# Tuning a nanobody against a RelE/StbE family toxin

How can a binder cover exposed hydrocarbon when charges of both signs lie right beside it? That was the problem posed by the target, a RelE/StbE family mRNA interferase toxin from a type II toxin-antitoxin system of Methanobacterium. The site spanned strands and helices, mixing phenylalanines and leucines with aspartates, lysines and arginines. All structures here were computed, and the effect of each change was inferred from computation rather than measured.

Target sequence: MTFFLDVSDEAKHRLRKLKKKDPELTKRILKKFDLIIKNPYHYEVLKGDLHDARKAPVGDKYRIIFDIHEDEKSVIILLFGHRKDIYTKNELFKAFQKSKKRR

Starting nanobody: QVQLQESGGGLVQPGGSLRLSCAASGDTSSLRSVGWYRQSPGKQRELVATILDNGIPIHVYSVKGRFTISRENAKNAWYLQMNSLKPEDTGVYYCHARKSPSDQSWGQGTQVTVSS

Co-folded model of the target and the binder:
Amino acid sequence: MTFFLDVSDEAKHRLRKLKKKDPELTKRILKKFDLIIKNPYHYEVLKGDLHDARKAPVGDKYRIIFDIHEDEKSVIILLFGHRKDIYTKNELFKAFQKSKKRR
Amino acid sequence: QVQLQESGGGLVQPGGSLRLSCAASGDTSSLRSVGWYRQSPGKQRELVATILDNGIPIHVYSVKGRFTISRENAKNAWYLQMNSLKPEDTGVYYCHARKSPSDQSWGQGTQVTVSS
């Protein structure tokens, strides 16, 4: 069974804005969601403040950050963005803290 | 608790179309997503499409361009329009609703058979 897909409020808001601004990048991100839920443990685990979250590439420049709730067989998409700045976004840490509390 | 009931499955020839419906009842006020999963014989249940509570649809790659998930806000109803059906689309299609990781509901399933 593939994992269930959940999307953080922060990621949902960013998806809505991106869909208007860059529909083609949005399609690539959504396609990657499909790949992530089929094998989420394939992707690299993050360390530090994002400990246990994982990252998946979208092309060379973008990343999707997600958390796994194994008991519920769910992937929580936390945020996505450019690799140069996604790891410092307050949105990401907010989504991650909410995901940890829901565990 | 949310109760879900599917309809619209059946037998169809390759290239044909079907429209699945999912009606929800009970406490639907905090649904985060509603979607469709399918199970082919001998395989595990897999995501087909889901629609988030902000209206963004997500379709798996194998159905992109052929299937369209939609919702009817006034009716607590969700639809899966399936066009250009292929034999590999055969399976039992389940409606799935999620309020939270631990609060999920399944429908009973509706059979879709695509064969000559």
């Amino acid at each position: 069974m593939t994992f269930f897909l959940d999307v953080s409020d922060e990621a949902k808001h960013r998806l809505r804005k991106l869909k208007k601004k860059d529909p083609e990048l949005t399609k690539r991100i959504l396609k990657k969601f499909d790949l992530i839920i089929k094998n989420p443990y394939h992707y690299e685990v993050l360390k530090g403040d994002l400990h246990d979250a994982r990252k998946a590439p979208v092309g060379d420049k973008y990343r999707i950050i997600f958390d796994i709730h194994e008991d519920e067989k769910s992937v929580i998409i936390l945020l996505f963005g450019h690799r140069k700045d996604i790891y410092t976004k307050n949105e990401l840490f907010k989504a991650f803290q909410k995901s940890k509390k829901r565990r | 608790q949310v109760q879900l009931q599917e309809s619209g499955g059946g037998l169809v020839q390759p290239g044909g179309s079907l429209r699945l419906s999912c009606a929800a009842s009970g406490d639907t006020s905090s649904l985060r997503s509603v979607g469709w999963y399918r199970q082919s014989p001998g395989k595990q249940r897999e995501l087909v499409a889901t629609i988030l509570d902000n209206g963004i649809p997500i379709h798996v790659y194998s159905v992109k361009g052929r299937f369209t998930i939609s919702r009817e806000n006034a009716k607590n109803a969700w639809y899966l329009q399936m066009n250009s059906l292929k034999p590999e689309d055969t399976g039992v299609y389940y409606c799935h609703a999620r309020k939270s990781p631990s609060d999920q509901s399944w429908g009973q399933g509706t059979q879709v058979t695509v064969s000559s």

Residues are numbered sequentially along each chain, not by an antibody convention. The starting nanobody served as the current lead until a variant outperformed it.

## Trial 1: L52M

L52M, in CDR2, had a negative predicted effect. The binder's Leu52 had rested against target Val7 and Lys12, whereas no reliable bound arrangement emerged with methionine. Leucine's shape may have suited this spot, but there were no new contacts to check that against. The change was dropped.

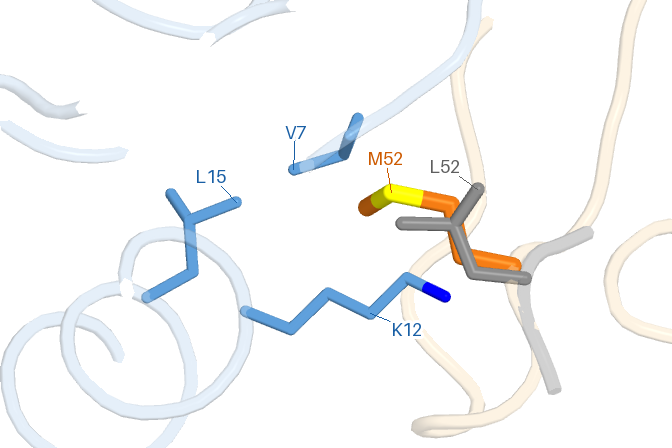
L52M near target Val7, Lys12 and Leu15, with the old side chain gray, the new one orange and target residues blue. Dashes in these pictures mark polar contacts in a single prediction; the discussion ignores those that don't recur across predictions.

## Trial 2: R98M

With R98M in CDR3, predicted affinity was much higher, and this variant became the current lead. Arg98 had lain against target Phe4 and Asp6 and hydrogen-bonded to Ser74. Met98 kept only the Asp6 contact, but the binder's framework gained hydrogen bonds, from Tyr37 to the target's Leu5 backbone and from Gln44 to its Thr2. A slim, uncharged chain may have been easier to bury than arginine, letting the surfaces settle together.

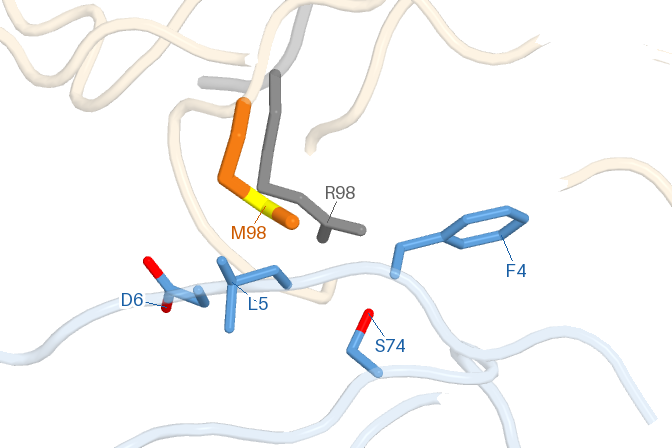
R98M with target Phe4, Leu5, Asp6 and Ser74.

## Trial 3: D53E

The CDR2 change D53E gave a much poorer predicted binder and was discarded. Both acids formed a salt bridge with target Lys12, but the longer glutamate also came close to target Asp9. The extra methylene probably added repulsion without adding a partner.

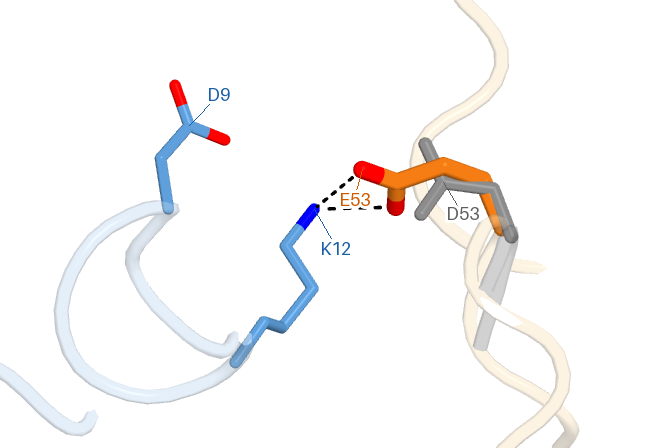
D53E with target Asp9 and Lys12.

## Trial 4: R32K

R32K, in CDR1, was predicted to be strongly deleterious, so arginine stayed. Arg32 had formed salt bridges with target Asp6 and Asp9 and a hydrogen bond to the Val7 backbone. Lysine lost all of these while remaining near the like charge of target Arg102. Arginine's broad guanidinium group can serve several acceptors at once, which lysine's single amine apparently could not match.

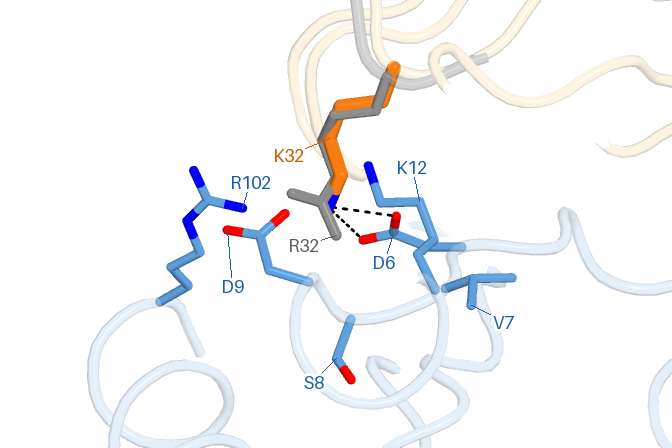
R32K with target Asp6, Val7, Ser8, Asp9, Lys12 and Arg102.

## Trial 5: S33D

Predicted binding was much weaker with S33D, also in CDR1, and the change was rejected. Ser33 had only grazed target Leu5. Aspartate gained a salt bridge with target Lys12 but sat near target Asp6, and the binder's Arg32 lost its bridge to that residue. The new ion pair seems to have come at the expense of a more valuable one.

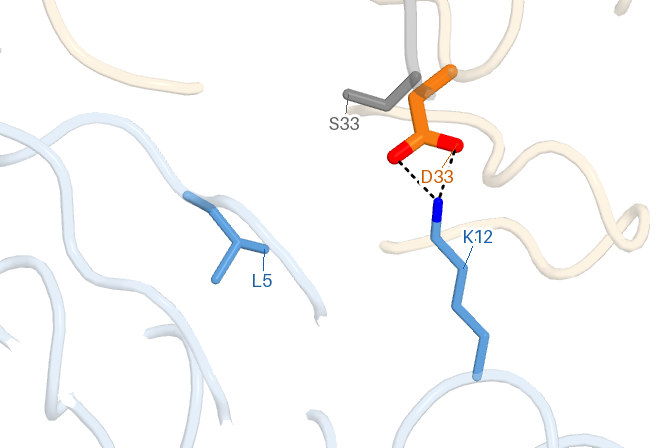
S33D with target Leu5 and Lys12.

## Trial 6: Q104M

Q104M, in CDR3, was predicted to be beneficial and joined R98M in the current lead. Gln104 had touched target Phe4 and hydrogen-bonded to Ser74 and the Glu72 backbone. Methionine kept only the Phe4 contact, and the binder's His96 now met that ring too. A better nonpolar setting for Phe4 may have outweighed the lost hydrogen bonds, which included those from framework Tyr37 and Gln44.

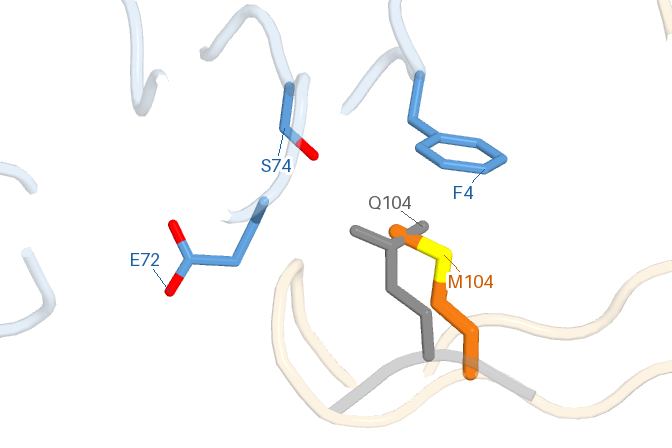
Q104M with target Phe4, Glu72 and Ser74.

## Trial 7: L52Y

Placing tyrosine in CDR2 through L52Y made predicted affinity much lower, and leucine was kept. As with methionine, the variant could not be positioned with confidence. The ring may have been too large for leucine's place against target Val7 and Lys12, though no modelled contact confirmed this.

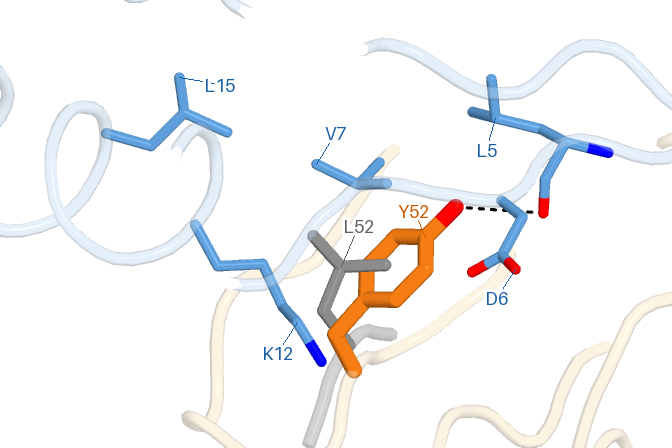
L52Y with target Leu5, Asp6, Val7, Lys12 and Leu15.

## Trial 8: P101H

The predicted effect of P101H, in CDR3, was negative, leaving the current lead unchanged. Pro101 had nestled against target Asp6, Glu72 and Ser74. Histidine kept Glu72 and reached His69, Ile76 and Arg102, but left Asp6 and Ser74. Its flat, polar ring perhaps reached outward without filling the space that proline had occupied.

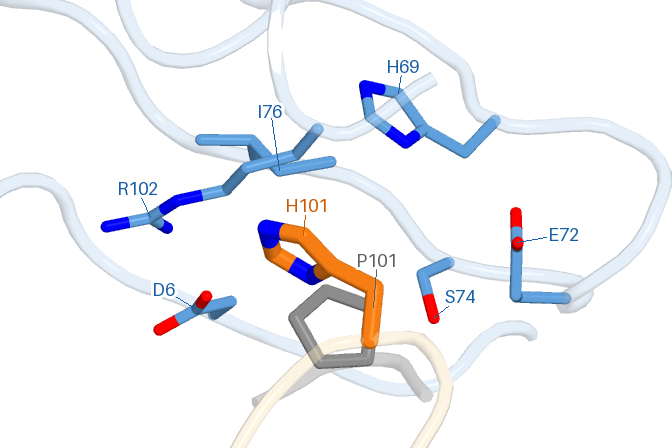
P101H with target Asp6, His69, Glu72, Ser74, Ile76 and Arg102.

## Trial 9: M104I

M104I, in CDR3, produced a far poorer predicted binder and was set aside. Isoleucine still touched target Phe4, but the binder's His96 no longer did. Branching close to the backbone may have disturbed how these side chains shared the ring.

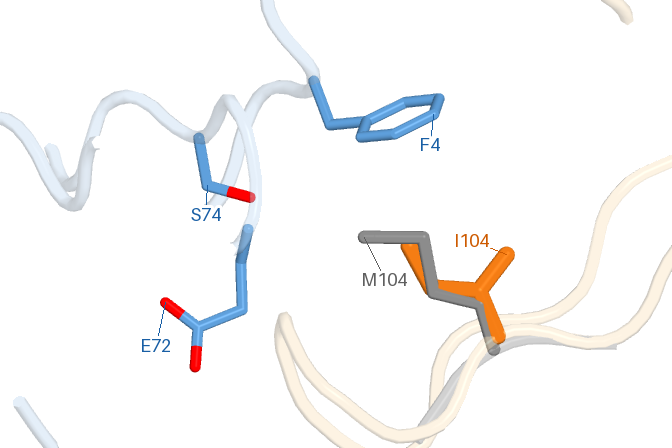
M104I with target Phe4, Glu72 and Ser74.

## Trial 10: M104W

At the same position, M104W had a large negative predicted effect, so methionine remained. Tryptophan held no consistent contact with the target, and the binder's Pro101 came away from target Asp6. Although aromatic rings often pair well, the indole apparently could not take methionine's place beside target Phe4.

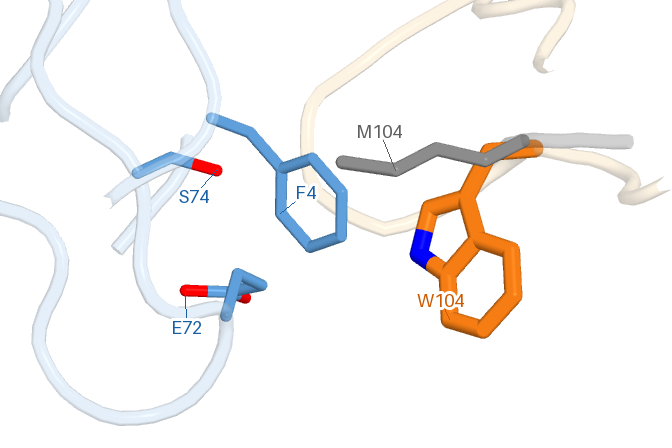
M104W with target Phe4, Glu72 and Ser74.

## Trial 11: R32K

R32K was tried in CDR1 again, now alongside Met104, and predicted binding was much weaker. This time lysine retained the salt bridge with target Asp6, but lost Asp9 and the Val7 backbone. A positive charge alone did not seem sufficient in either background, and Arg32 was retained.

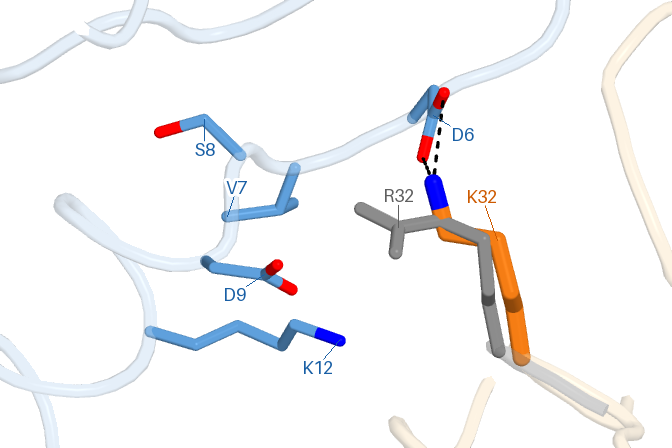
R32K with target Asp6, Val7, Ser8, Asp9 and Lys12.

## Trial 12: M98H

The CDR3 change M98H was predicted to be highly deleterious and was not adopted. Histidine touched target Asp6 as methionine had, but the binder's Pro101 lost target Asp6 and Ser74 and met Arg102 instead. A rigid ring may have displaced the loop where a flexible, uncharged chain had fitted.

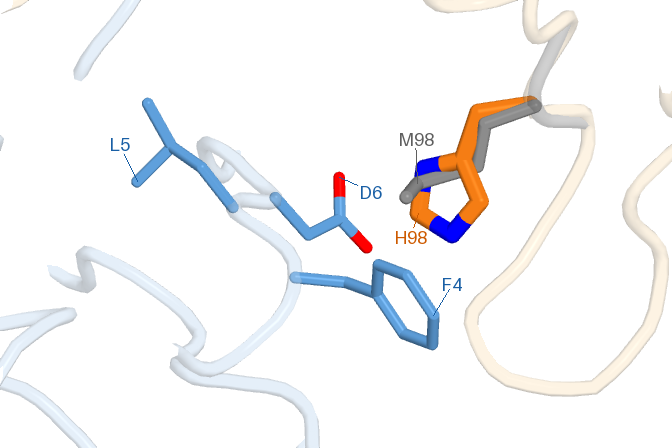
M98H with target Phe4, Leu5 and Asp6.

## Trial 13: I56E

Predicted affinity was far lower after I56E in CDR2, so isoleucine stayed. Ile56 had leaned on target Leu15 and Leu30. Glutamate kept Leu15 and formed a salt bridge with Lys19, but lost Leu30, while the binder's Asn54 lost its hydrogen bond to the target's Lys12 backbone. The ion pair probably could not repay the cost of placing a carboxylate on a nonpolar patch.

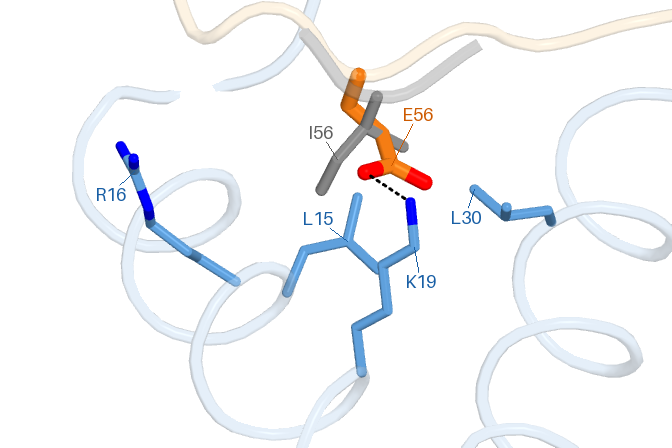
I56E with target Leu15, Arg16, Lys19 and Leu30.

## Trial 14: N54Y

N54Y, also in CDR2, yielded a much poorer predicted binder and was abandoned. Asn54 had sat against target Lys12 and hydrogen-bonded to its backbone, whereas tyrosine found no stable partner. The short amide seems to have offered a reach and geometry that the long phenol could not.

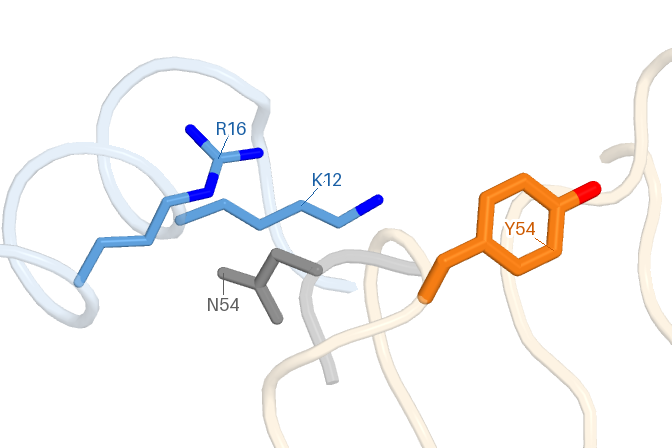
N54Y with target Lys12 and Arg16.

## Trial 15: M104L

For M104L in CDR3, the predicted effect was strongly negative, and the current lead stood. Like isoleucine, leucine touched target Phe4 while the binder's His96 lost it. Taken together, the variants here suggested that hydrophobicity was not enough, and that the chain also needed to be unbranched and flexible.

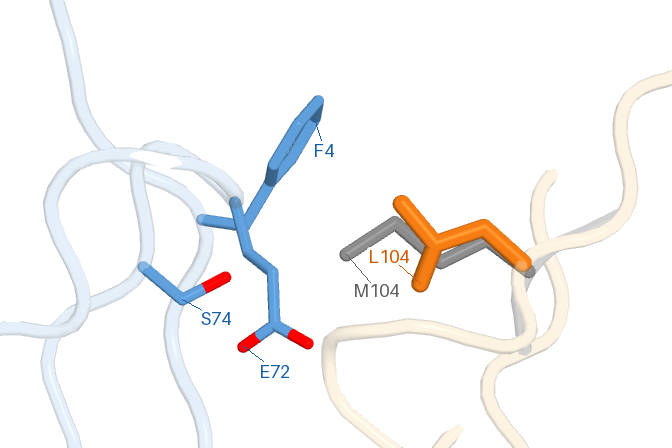
M104L with target Phe4, Glu72 and Ser74.

## Trial 16: L52P

L52P, in CDR2, left predicted binding much weaker and was not kept. Proline preserved leucine's contact with target Lys12 but lost Val7, and it may also have constrained the backbone. With the methionine and tyrosine results, this pointed to a need for leucine's particular size and shape.

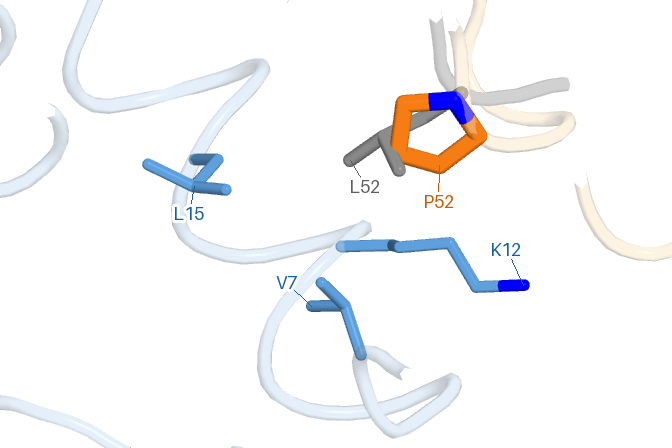
L52P with target Val7, Lys12 and Leu15.

## Trial 17: P101I

P101I, in CDR3, gave a better predicted binder, which became the current lead. Isoleucine kept proline's contacts with target Asp6, Glu72 and Ser74 and added His69, Ile76 and Arg102. Histidine had reached the same new residues, so the advantage probably lay in extending the contact without giving up the original footing.

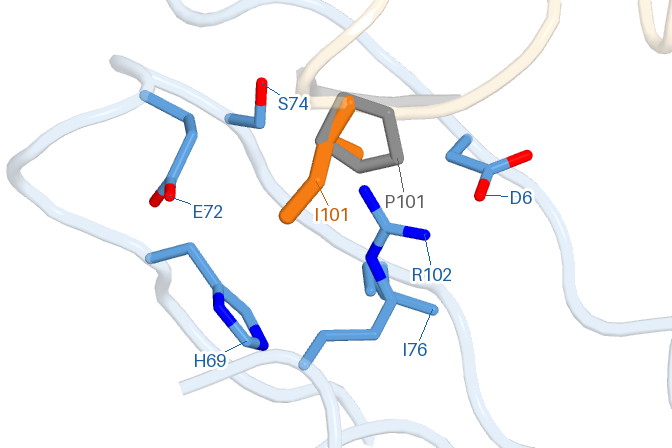
P101I with target Asp6, His69, Glu72, Ser74, Ile76 and Arg102.

## The resulting design

The best design carried R98M, Q104M and P101I, all in CDR3. Its predicted binding was much stronger than that of the starting nanobody, and its interface was modelled with confidence.

Final nanobody: QVQLQESGGGLVQPGGSLRLSCAASGDTSSLRSVGWYRQSPGKQRELVATILDNGIPIHVYSVKGRFTISRENAKNAWYLQMNSLKPEDTGVYYCHAMKSISDMSWGQGTQVTVSS

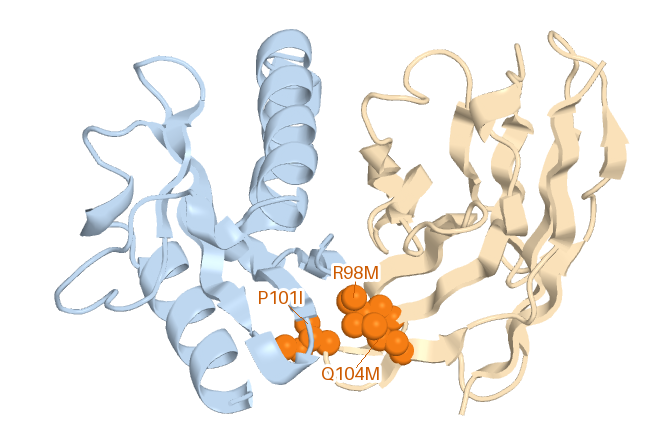
The whole final complex, with the target pale blue, the binder pale orange and the changed side chains as orange spheres.

## What this target wants from a binder

Along the target's strands, the predictions favored uncharged CDR3 side chains of specific shape: flexible methionines at 98, against target Asp6, and at 104, against target Phe4. At 101 they favored isoleucine, which spanned the surface from target Asp6 to Ile76. The binder's Tyr37, His96 and Trp106 also surrounded Phe4, though they were never varied.

In the charged region, the predictions favored keeping the binder's Arg32 for target Asp6, Asp9 and the Val7 backbone, and its short Asp53 and Asn54 for target Lys12. They also favored aliphatic side chains in CDR2, with Leu52 against target Val7 and Ile56 against target Leu15.

The changes to avoid, by these predictions, were rings at binder positions 54, 98 and 104, histidine at 101, branched chains at 104, and methionine, tyrosine or proline at 52. Like-for-like swaps at 32 and 53 also fared badly. So did acids at 33 and 56, where a new salt bridge came with the loss of existing contacts and much lower predicted affinity.